Reading a nanobody interface against a Nonomuraea histidine kinase, one replacement at a time

The target is a signal transduction histidine kinase from Nonomuraea, and the sequence shown may be one domain of it: MRGGRSLAETLGEDLDEWSARTGITVETWALPDHDVPPRLADGIRRALREALANVERFSRPRVVSVAITVSPSGLRMTVADDGEGTGWELAGLRAVFAELGGRVSANHLPGQGTTLTGVVARAR
The binder is a nanobody, and both chains are numbered sequentially as shown. Its starting sequence, the first baseline, is: QVQLVESGGGLVQAGGSLRLSCAASGFTFPPDQGAWYRQAPGKEREWVAAILILMGSTKYADSVKGRFTISRDNAKNTVYLQMNSLKPEDTAVYYCYVFDVDEYWGQGTQVTVSA

Predicted complex (target, then binder):
């Protein structure tokens, strides 16, 4: 069991493993530059897994782009692909974001790709 | 309160150019995607162009590729559509679209291209 890994390193490894298994290229534009509370970190990992499952199952893209940032405004997760798929199943993603106190949705442009955006406002 | 205000439409001769602007305000999180849609009389609204804000990538409908360019000025919170080599078939109401977690639409701006 590996200890001492940052959230960014853990997410990067999750992305690398997924990319190797699926053959889909991952472009990582941003990952959190600091650690976050364990509940949020676990939620981010679960949300990413659910988003990538949707990409794999429904979009069949050549490339998926990922940005995950944490700022004073809160968490933002963006997953965008260049696939032609429609009909992403968002129930799992909505459940994860609801547990975190956030929201998620997807915008799909037929034949051009899907962009998923999730946000969690910073807790008081 | 989120607001999108389009401008830059008008009447132009075929072969001409127009630049549309969409000024955005009132967002809690910066928008994730900007886009333009258009709707001609008697037709369904159709997507024209999109830009992913953080990543900078752009996508275009086949009918406008090579003629239209979408861009963004972050300092002004504005998304642009540069429309070149306009054709009568480009005549439509053009709508700014912004996506963060919710969808937001502008009121639309008329573009008329005369033969």
């Amino acid at each position: 069991m590996r200890g001492g890994r940052s959230l960014a390193e853990t997410l990067g490894e999750d992305l690398d493993e997924w990319s190797a298994r699926t053959g889909i290229t991952v472009e990582t534009w941003a990952l959190p530059d600091h650690d976050v509370p364990p509940r949020l970190a676990d939620g981010i990992r679960r949300a990413l897994r659910e988003a990538l499952a949707n990409v794999e199952r429904f979009s069949r893209p050549r490339v998926v782009s990922v940005a995950i940032t944490v700022s004073p405004s809160g968490l933002r997760m963006t997953v965008a692909d260049d696939g032609e798929g429609t009909g992403w199943e968002l129930a799992g993603l909505r459940a994860v974001f609801a547990e975190l106190g956030g929201r998620v949705s997807a915008n799909h442009l037929p034949g051009q790709g899907t962009t998923l955006t999730g946000v969690v406002a910073r807790a008081r | 309160q989120v607001q999108l205000v389009e401008s830059g439409g008008g009447l132009v001769q075929a072969g001409g150019s127009l630049r549309l602007s969409c000024a955005a305000s009132g967002f809690t999180f910066p928008p994730d995607q900007g886009a333009w849609y258009r709707q001609a009389p008697g037709k369904e609204r159709e997507w024209v162009a999109a830009i992913l804000i953080l990543m900078g990538s752009t996508k275009y409908a086949d009918s406008v590729k090579g003629r239209f360019t979408i861009s963004r000025d972050n300092a002004k919170n504005t998304v642009y559509l540069q429309m070149n080599s306009l054709k009568p078939e480009d005549t439509a109401v053009y709508y700014c679209y912004v996506f963060d977690v919710d969808e937001y639409w502008g009121q639309g701006t008329q573009v008329t291209v005369s033969a």
Structures and verdicts on binding alike come from computation, not from experiment, so whether any design here really binds is unknown.

What happens if two CDR2 side chains change together, L52A and M55L? In the baseline, L52 makes only light contact with the target's A80 and T115, while M55 lies against W29, S65, V66, A67 and T78. The predicted effect is neutral, and the baseline stays. L55 still rests against the target's W29 and S65 and now reaches A80, while A52 merely grazes Q112. One nonpolar side chain probably stands in for another at 55, though the pair can't be separated.

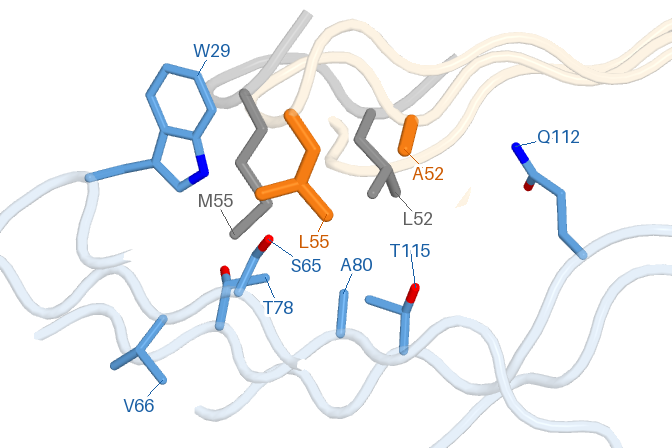
Close-up of L52A and M55L, with the old side chains gray, the new ones orange and the target's residues, including W29, S65 and A80, blue. Each close-up shows one of several predicted models, with close polar atoms joined by dashes; the description keeps to bonds found in a majority of the models.

How does the interface respond to F29L in CDR1 together with V101A in CDR3? F29 sits against the target's S73, V119 and A121. V101 presses on R103, V104 and V119, and its backbone hydrogen bonds to S105. For this pair the predicted effect is strongly negative, so the baseline is kept. The model no longer places the binder with confidence, which leaves no new contacts to read. Both replacements are smaller than what they replace, and lost packing is a likely cause, but the blame can't be divided here.

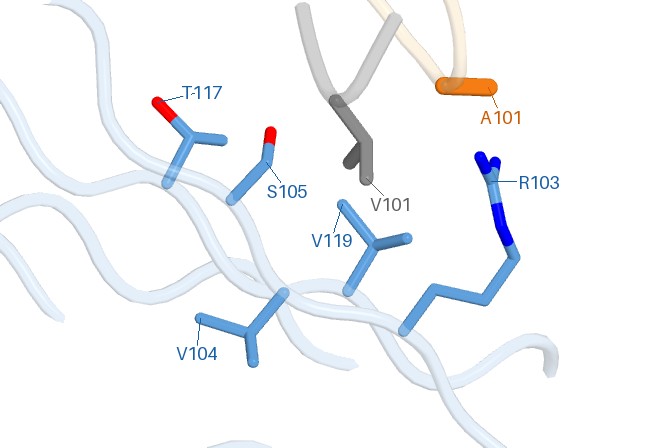
Close-up of V101A, the variant laid onto the earlier design's pose, with the target's R103, V104, S105, T117 and V119.

Could K59, in CDR2, give way to leucine, K59L? The lysine side chain hydrogen bonds to the backbone of the target's D81 and Q112 and also lies along Q112. The predicted effect is negative, and the baseline does not change. L59 has only a faint contact with the target's L109. A nonpolar side chain can't make the lysine's hydrogen bonds, which probably accounts for the loss.

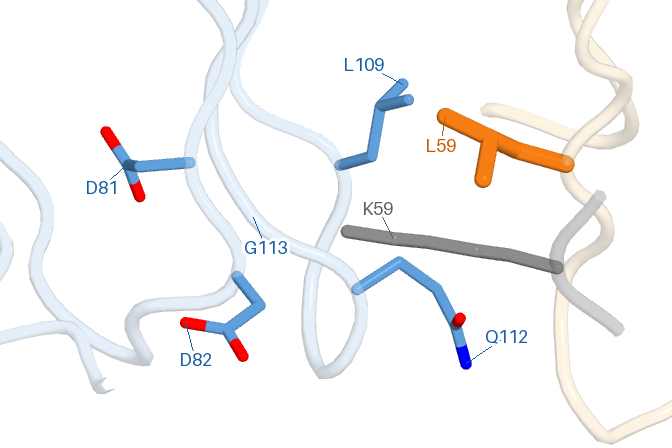
Close-up of K59L, with the target's D81, D82, L109, Q112 and G113.

Does the aromatic ring at 99 matter? The replacement is F99T, in CDR3, where the phenylalanine rests against the target's S105, A106 and N107. Its predicted effect is neutral, and the baseline remains. T99 keeps no lasting contact with the target, so a sizeable patch of packing disappears at little predicted cost. The contacts don't explain why.

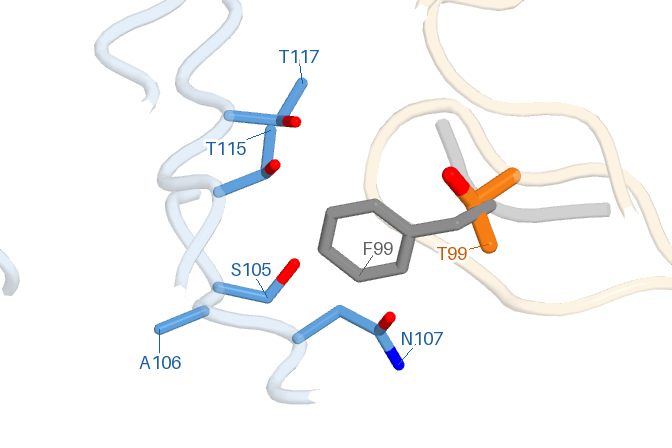
Close-up of F99T, with the target's S105, A106, N107, T115 and T117.

What if V101 becomes serine, V101S, with nothing else altered? This is the CDR3 valine set against the target's R103, V104 and V119, with its backbone bonded to S105. The predicted effect is strongly negative, and the baseline holds. Again the model can't settle on a position for the binder, so the new contacts are unknown. Serine is smaller and more polar than valine, and so probably a poor filler for a site lined partly by the target's valines.

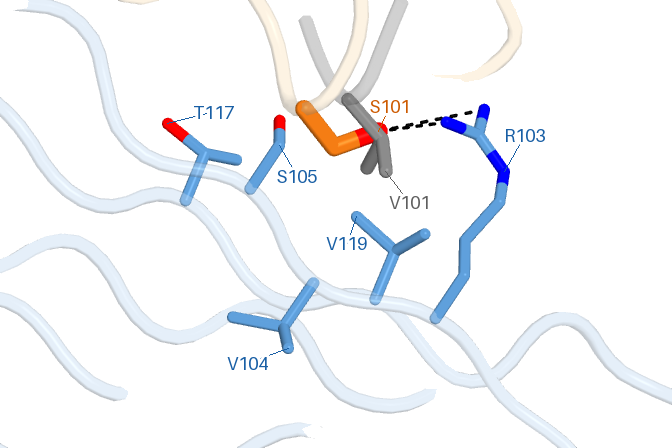
Close-up of V101S, with the target's R103, V104, S105, T117 and V119.

Can a negative charge move along CDR1? The design carries P30D and D32G. P30 offers a backbone hydrogen bond to the target's R76. D32 forms a salt bridge with that same R76, hydrogen bonds to T78 and T117, and lies against both threonines. The predicted effect is neutral, so the baseline stays. D30 now forms the salt bridge with R76 and keeps the backbone bond, while G32 makes only slight contact. D100, in CDR3, also pairs with R76. The likely reading is that R76 still finds a negative partner, though neither replacement is tested alone.

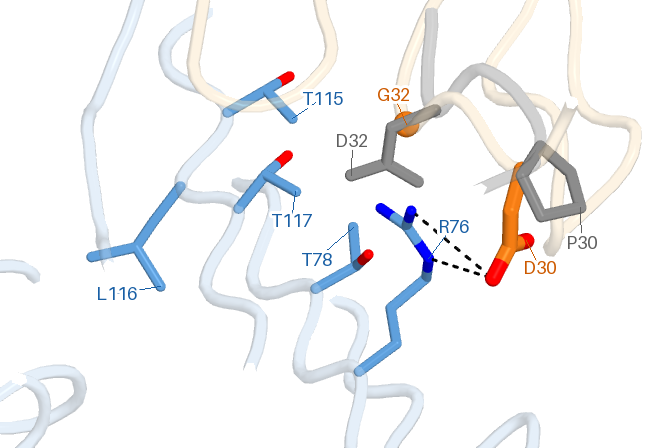
Close-up of P30D and D32G, with the target's R76, T78, T115, L116 and T117.

Would an aromatic side chain serve at 59, as K59Y? The CDR2 lysine it replaces bonds to the backbone of the target's D81 and Q112 and lies against Q112. Here the predicted effect is neutral, and the baseline is unchanged. Y59 rests on the target's G111 and Q112. Its broad ring probably makes up for the lysine's lost hydrogen bonds, which leucine at this position does not manage.

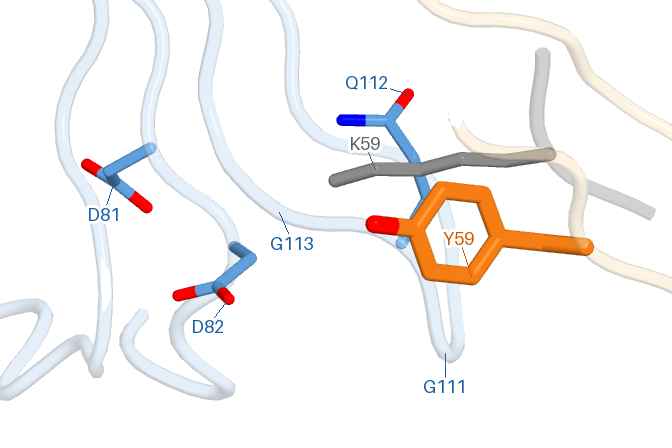
Close-up of K59Y, with the target's D81, D82, G111, Q112 and G113.

What does a charged side chain do at 29? With F29E, a CDR1 phenylalanine that sits against the target's S73, V119 and A121 becomes glutamate. The predicted effect is neutral, and the baseline is retained. E29 hydrogen bonds to the target's S73. Elsewhere, D100 gains a salt bridge with R76, while P30 loses its backbone bond to R76. A polar contact probably offsets the lost packing.

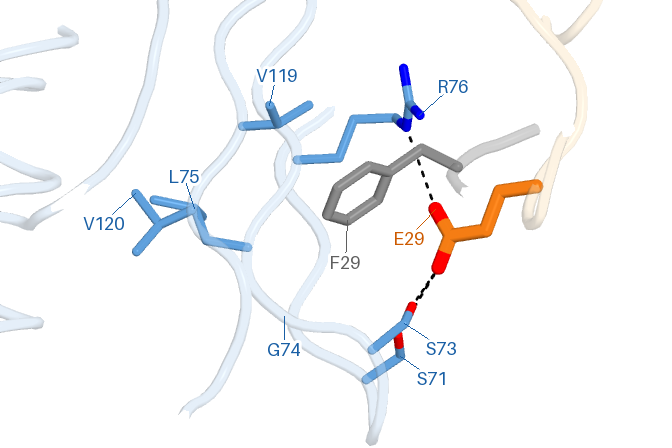
Close-up of F29E, with the target's S71, S73, G74, L75, R76, V119 and V120.

Is there use for a long side chain at 56? The replacement is G56R, in CDR2, where the glycine has no lasting contact with the target. The predicted effect is positive, and this design becomes the new baseline. R56 lies against the target's W29, and D100 now forms a salt bridge with R76. F29 loses its contact with A121 and D32 its packing against T78. The gain probably comes from arginine's reach, since glycine has no side chain to offer.

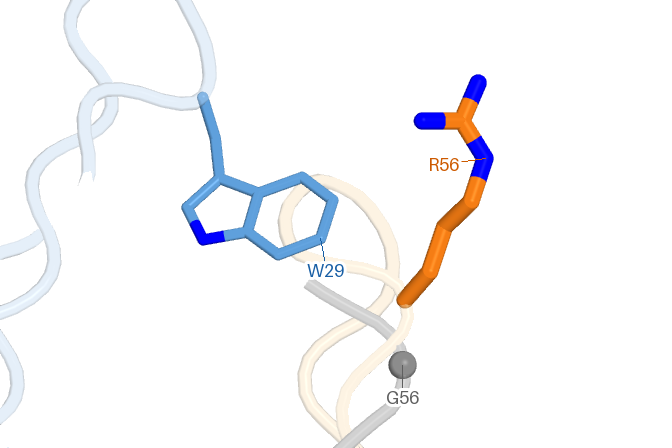
Close-up of G56R, with the target's W29.

With R56 in place, what does D32H do? In this baseline the CDR1 aspartate has only light contact with the target's R76 and T78. The predicted effect is neutral, and the baseline stays. H32 settles against the target's A80 and T115 and hydrogen bonds to T115, while R56 gains a salt bridge with E27. V101, however, loses its contact with V104. The contacts don't show why these gains fail to register.

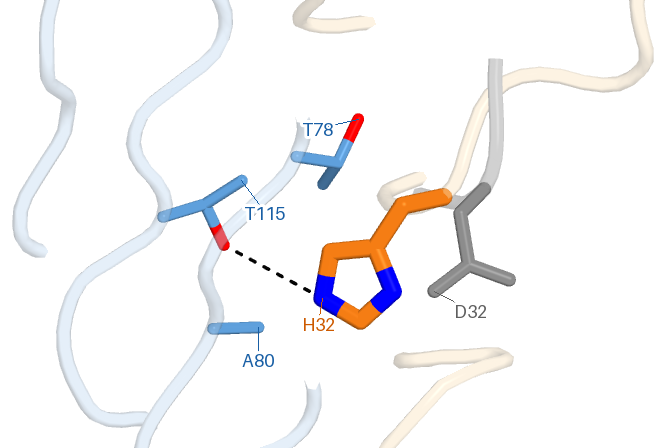
Close-up of D32H, the old binder laid onto the new pose, with the target's T78, A80 and T115.

Does the tip of CDR2 accept a positive charge? L54K replaces a leucine that has slight contact with the target's W29 and A67. The predicted effect is negative, so the baseline is kept. K54 lies against the target's A30 instead. A charged side chain is probably less at ease than leucine beside nonpolar residues such as W29 and A67.

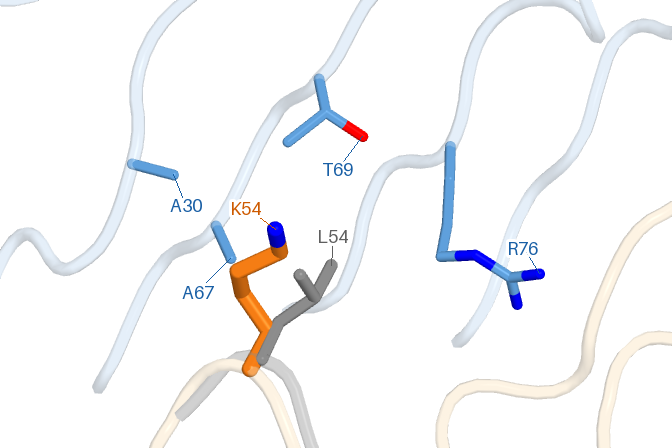
Close-up of L54K, with the target's A30, A67, T69 and R76.

What if an aromatic residue enters CDR1 while CDR2 is adjusted, D32Y with M55L? D32 lightly touches the target's R76 and T78; M55 rests against W29, S65 and A80. The predicted effect is positive, and both replacements pass into the new baseline. Y32 lies against the target's A67 and T78, and L55 against A80, D81 and D82. F29 also reaches T69. Tyrosine's large ring probably helps by covering more of the target than aspartate did, but neither replacement is isolated.

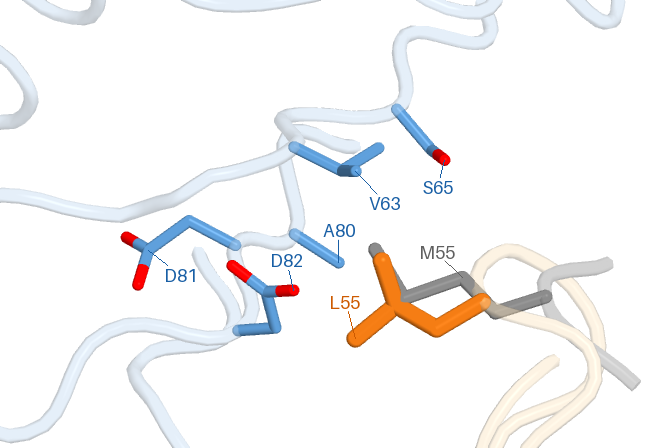
Close-up of M55L, the old binder laid onto the new pose, with the target's V63, S65, A80, D81 and D82.

How much of L54 is needed? L54A trims it to a single methyl group. In the current baseline this leucine presses on the target's W29, A67 and T78, and its backbone hydrogen bonds to W29 and S65. The predicted effect is strongly negative, and the baseline stands. A54 only brushes W29 and A67, and the backbone bonds are gone. Alanine is probably too small to hold this part of CDR2 against the target.

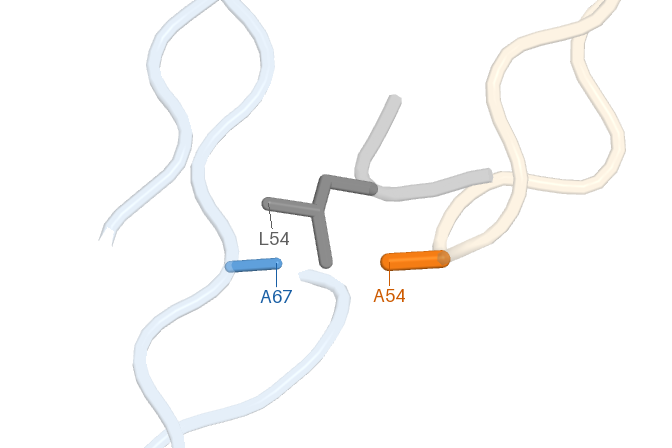
Close-up of L54A, the old binder laid onto the new pose, with the target's A67.

Is a milder trim, L54V, enough to keep the site filled? The same leucine is at stake, with its packing on the target's W29, A67 and T78 and its backbone bonds to W29 and S65. Once more the predicted effect is strongly negative, and the baseline remains. V54 has faint contact with W29 and T78, without the backbone bonds. Even one carbon fewer probably leaves the side chain short, despite its nonpolar character.

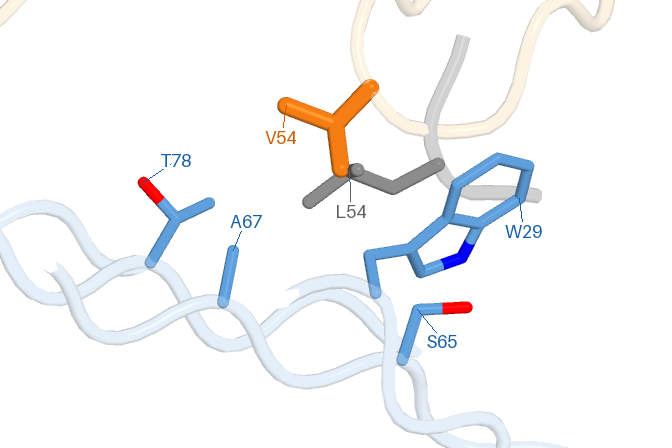
Close-up of L54V, with the target's W29, S65, A67 and T78.

Can more bulk at 50 help? A50T enlarges a CDR2 alanine that lightly touches the target's L109 and Q112. The predicted effect is neutral, and the baseline does not move. T50 rests more firmly against the same two residues, and K59 also meets G111. Why this extra contact brings no predicted gain is not clear from the contacts.

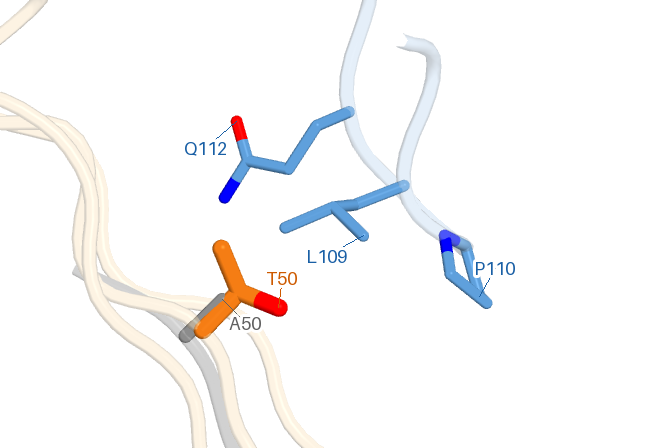
Close-up of A50T, with the target's L109, P110 and Q112.

What do two aromatic residues bring to CDR2, as I53F and R56Y? I53 makes slight contact with the target's W29, while R56 lies against W29 and forms a salt bridge with E27. The predicted effect is strongly negative, and the baseline is kept. Neither F53 nor Y56 holds a lasting contact with the target, and F29, Y32 and L54 each lose one as well. Tyrosine can't replace arginine's positive charge opposite E27, which probably contributes, though the two changes are not separated.

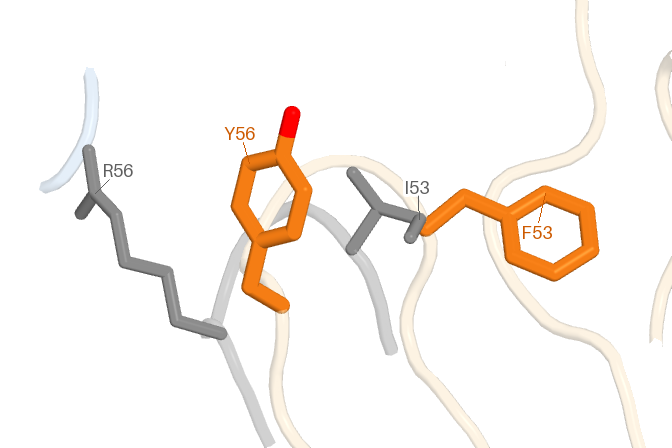
Close-up of I53F and R56Y, the old binder laid onto the new pose, with no target residue close enough to be drawn.

Does P30 matter when it hardly meets the target? P30G replaces a CDR1 proline whose only contact in this baseline is a light one with R76. The predicted effect is strongly negative, and the baseline stays. G30 has no lasting contact, and nearby F29 loses T69 while Y32 loses A67. These few losses don't fully explain so large a drop.

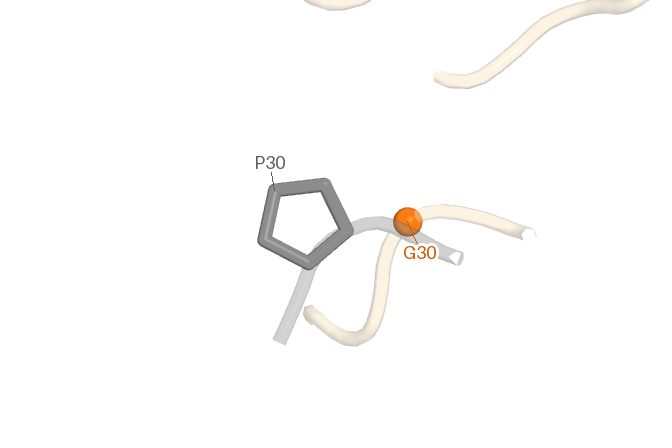
Close-up of P30G, with no target residue close enough to be drawn.

What does one added hydroxyl group do at 29? F29Y keeps the aromatic ring in CDR1, where the phenylalanine lies against the target's T69 and R76. The predicted effect is positive, and this design is the new baseline. Y29 still rests against R76, and its side chain now hydrogen bonds to S71 and to the backbone of G74. The hydroxyl probably supplies the gain, since phenylalanine has no polar group with which to form such bonds.

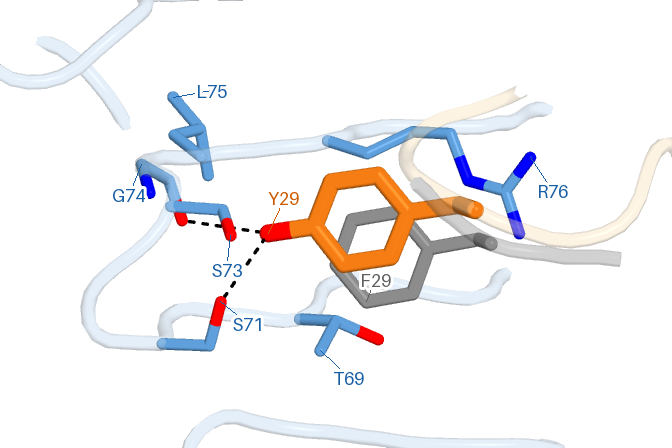
Close-up of F29Y, with the target's T69, S71, S73, G74, L75 and R76.

Can smaller, uncharged polar side chains take over around R76? The design combines Y32S in CDR1 with D100T in CDR3. Y32 sits against the target's A67, R76 and T78; D100 forms a salt bridge with R76, and its backbone hydrogen bonds to T117. The predicted effect is strongly negative, and the baseline stays. S32 hydrogen bonds to T117, T100 only skims that residue, and Y29 loses its contacts with G74 and R76. The lost ring and the lost negative charge probably both matter, but their shares are unknown.

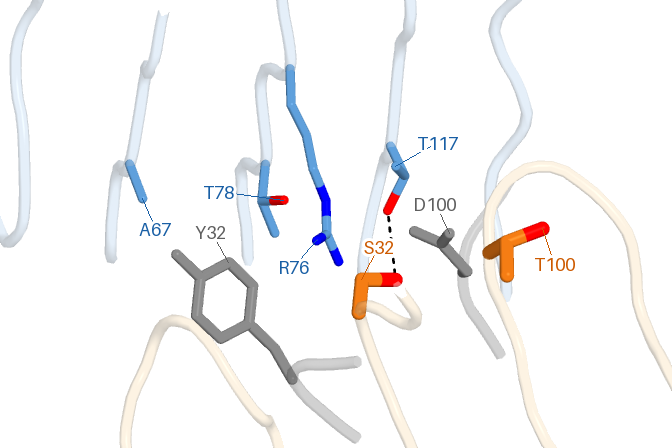
Close-up of Y32S and D100T, with the target's A67, R76, T78 and T117.

The overall best is therefore the baseline carrying F29Y, D32Y, M55L and G56R, and its predicted effect relative to the starting nanobody is strongly positive: QVQLVESGGGLVQAGGSLRLSCAASGFTYPPYQGAWYRQAPGKEREWVAAILILLRSTKYADSVKGRFTISRDNAKNTVYLQMNSLKPEDTAVYYCYVFDVDEYWGQGTQVTVSA

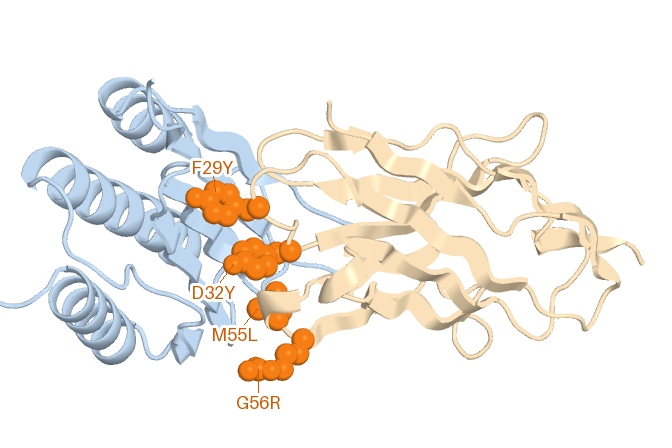
The whole final complex, with the target pale blue, the binder pale orange and the side chains that differ from the start shown as orange spheres.

What, then, does this target want from a binder? The predictions favor nonpolar side chains of the right size at two positions above all. At 54, leucine lies against the target's W29, A67 and T78; lysine is predicted to be worse there, and alanine and valine much worse. At 101, valine fits against R103, V104 and V119. Serine alone is strongly negative, and so is alanine, though alanine was tried only alongside F29L.

Around the target's R76, the predictions favor aromatic residues in CDR1 and a negative charge nearby. Tyrosine at 29 is the clearest case, combining ring contact with hydrogen bonds; glutamate there is merely tolerated. Tyrosine at 32 looks useful but was never tested alone: it arrived with M55L and left with D100T. Histidine at 32 is neutral. D100 pairs with R76, yet its own worth is likewise untested in isolation.

At 56, a long, positively charged arginine suits the target's W29 and E27. Tyrosine there does badly in company with I53F, so the fault can't be assigned. At 59, the predictions favor a side chain that can either hydrogen bond, like lysine, or lay a ring against G111 and Q112, like tyrosine; leucine is a poor choice.

Some positions are more forgiving. F99T and A50T are each neutral, though each was tried in only one baseline. Position 30 calls for care: glycine is strongly negative, while aspartate is neutral when paired with D32G.

The things to avoid, on these predictions, are trimming L54 or V101, putting a charge at 54, and giving up the lysine at 59 for a plain nonpolar side chain. It also seems unwise to remove the ring at 32 and the charge at 100 together. Contact lists alone are an imperfect guide, since some designs gain contacts without any predicted benefit.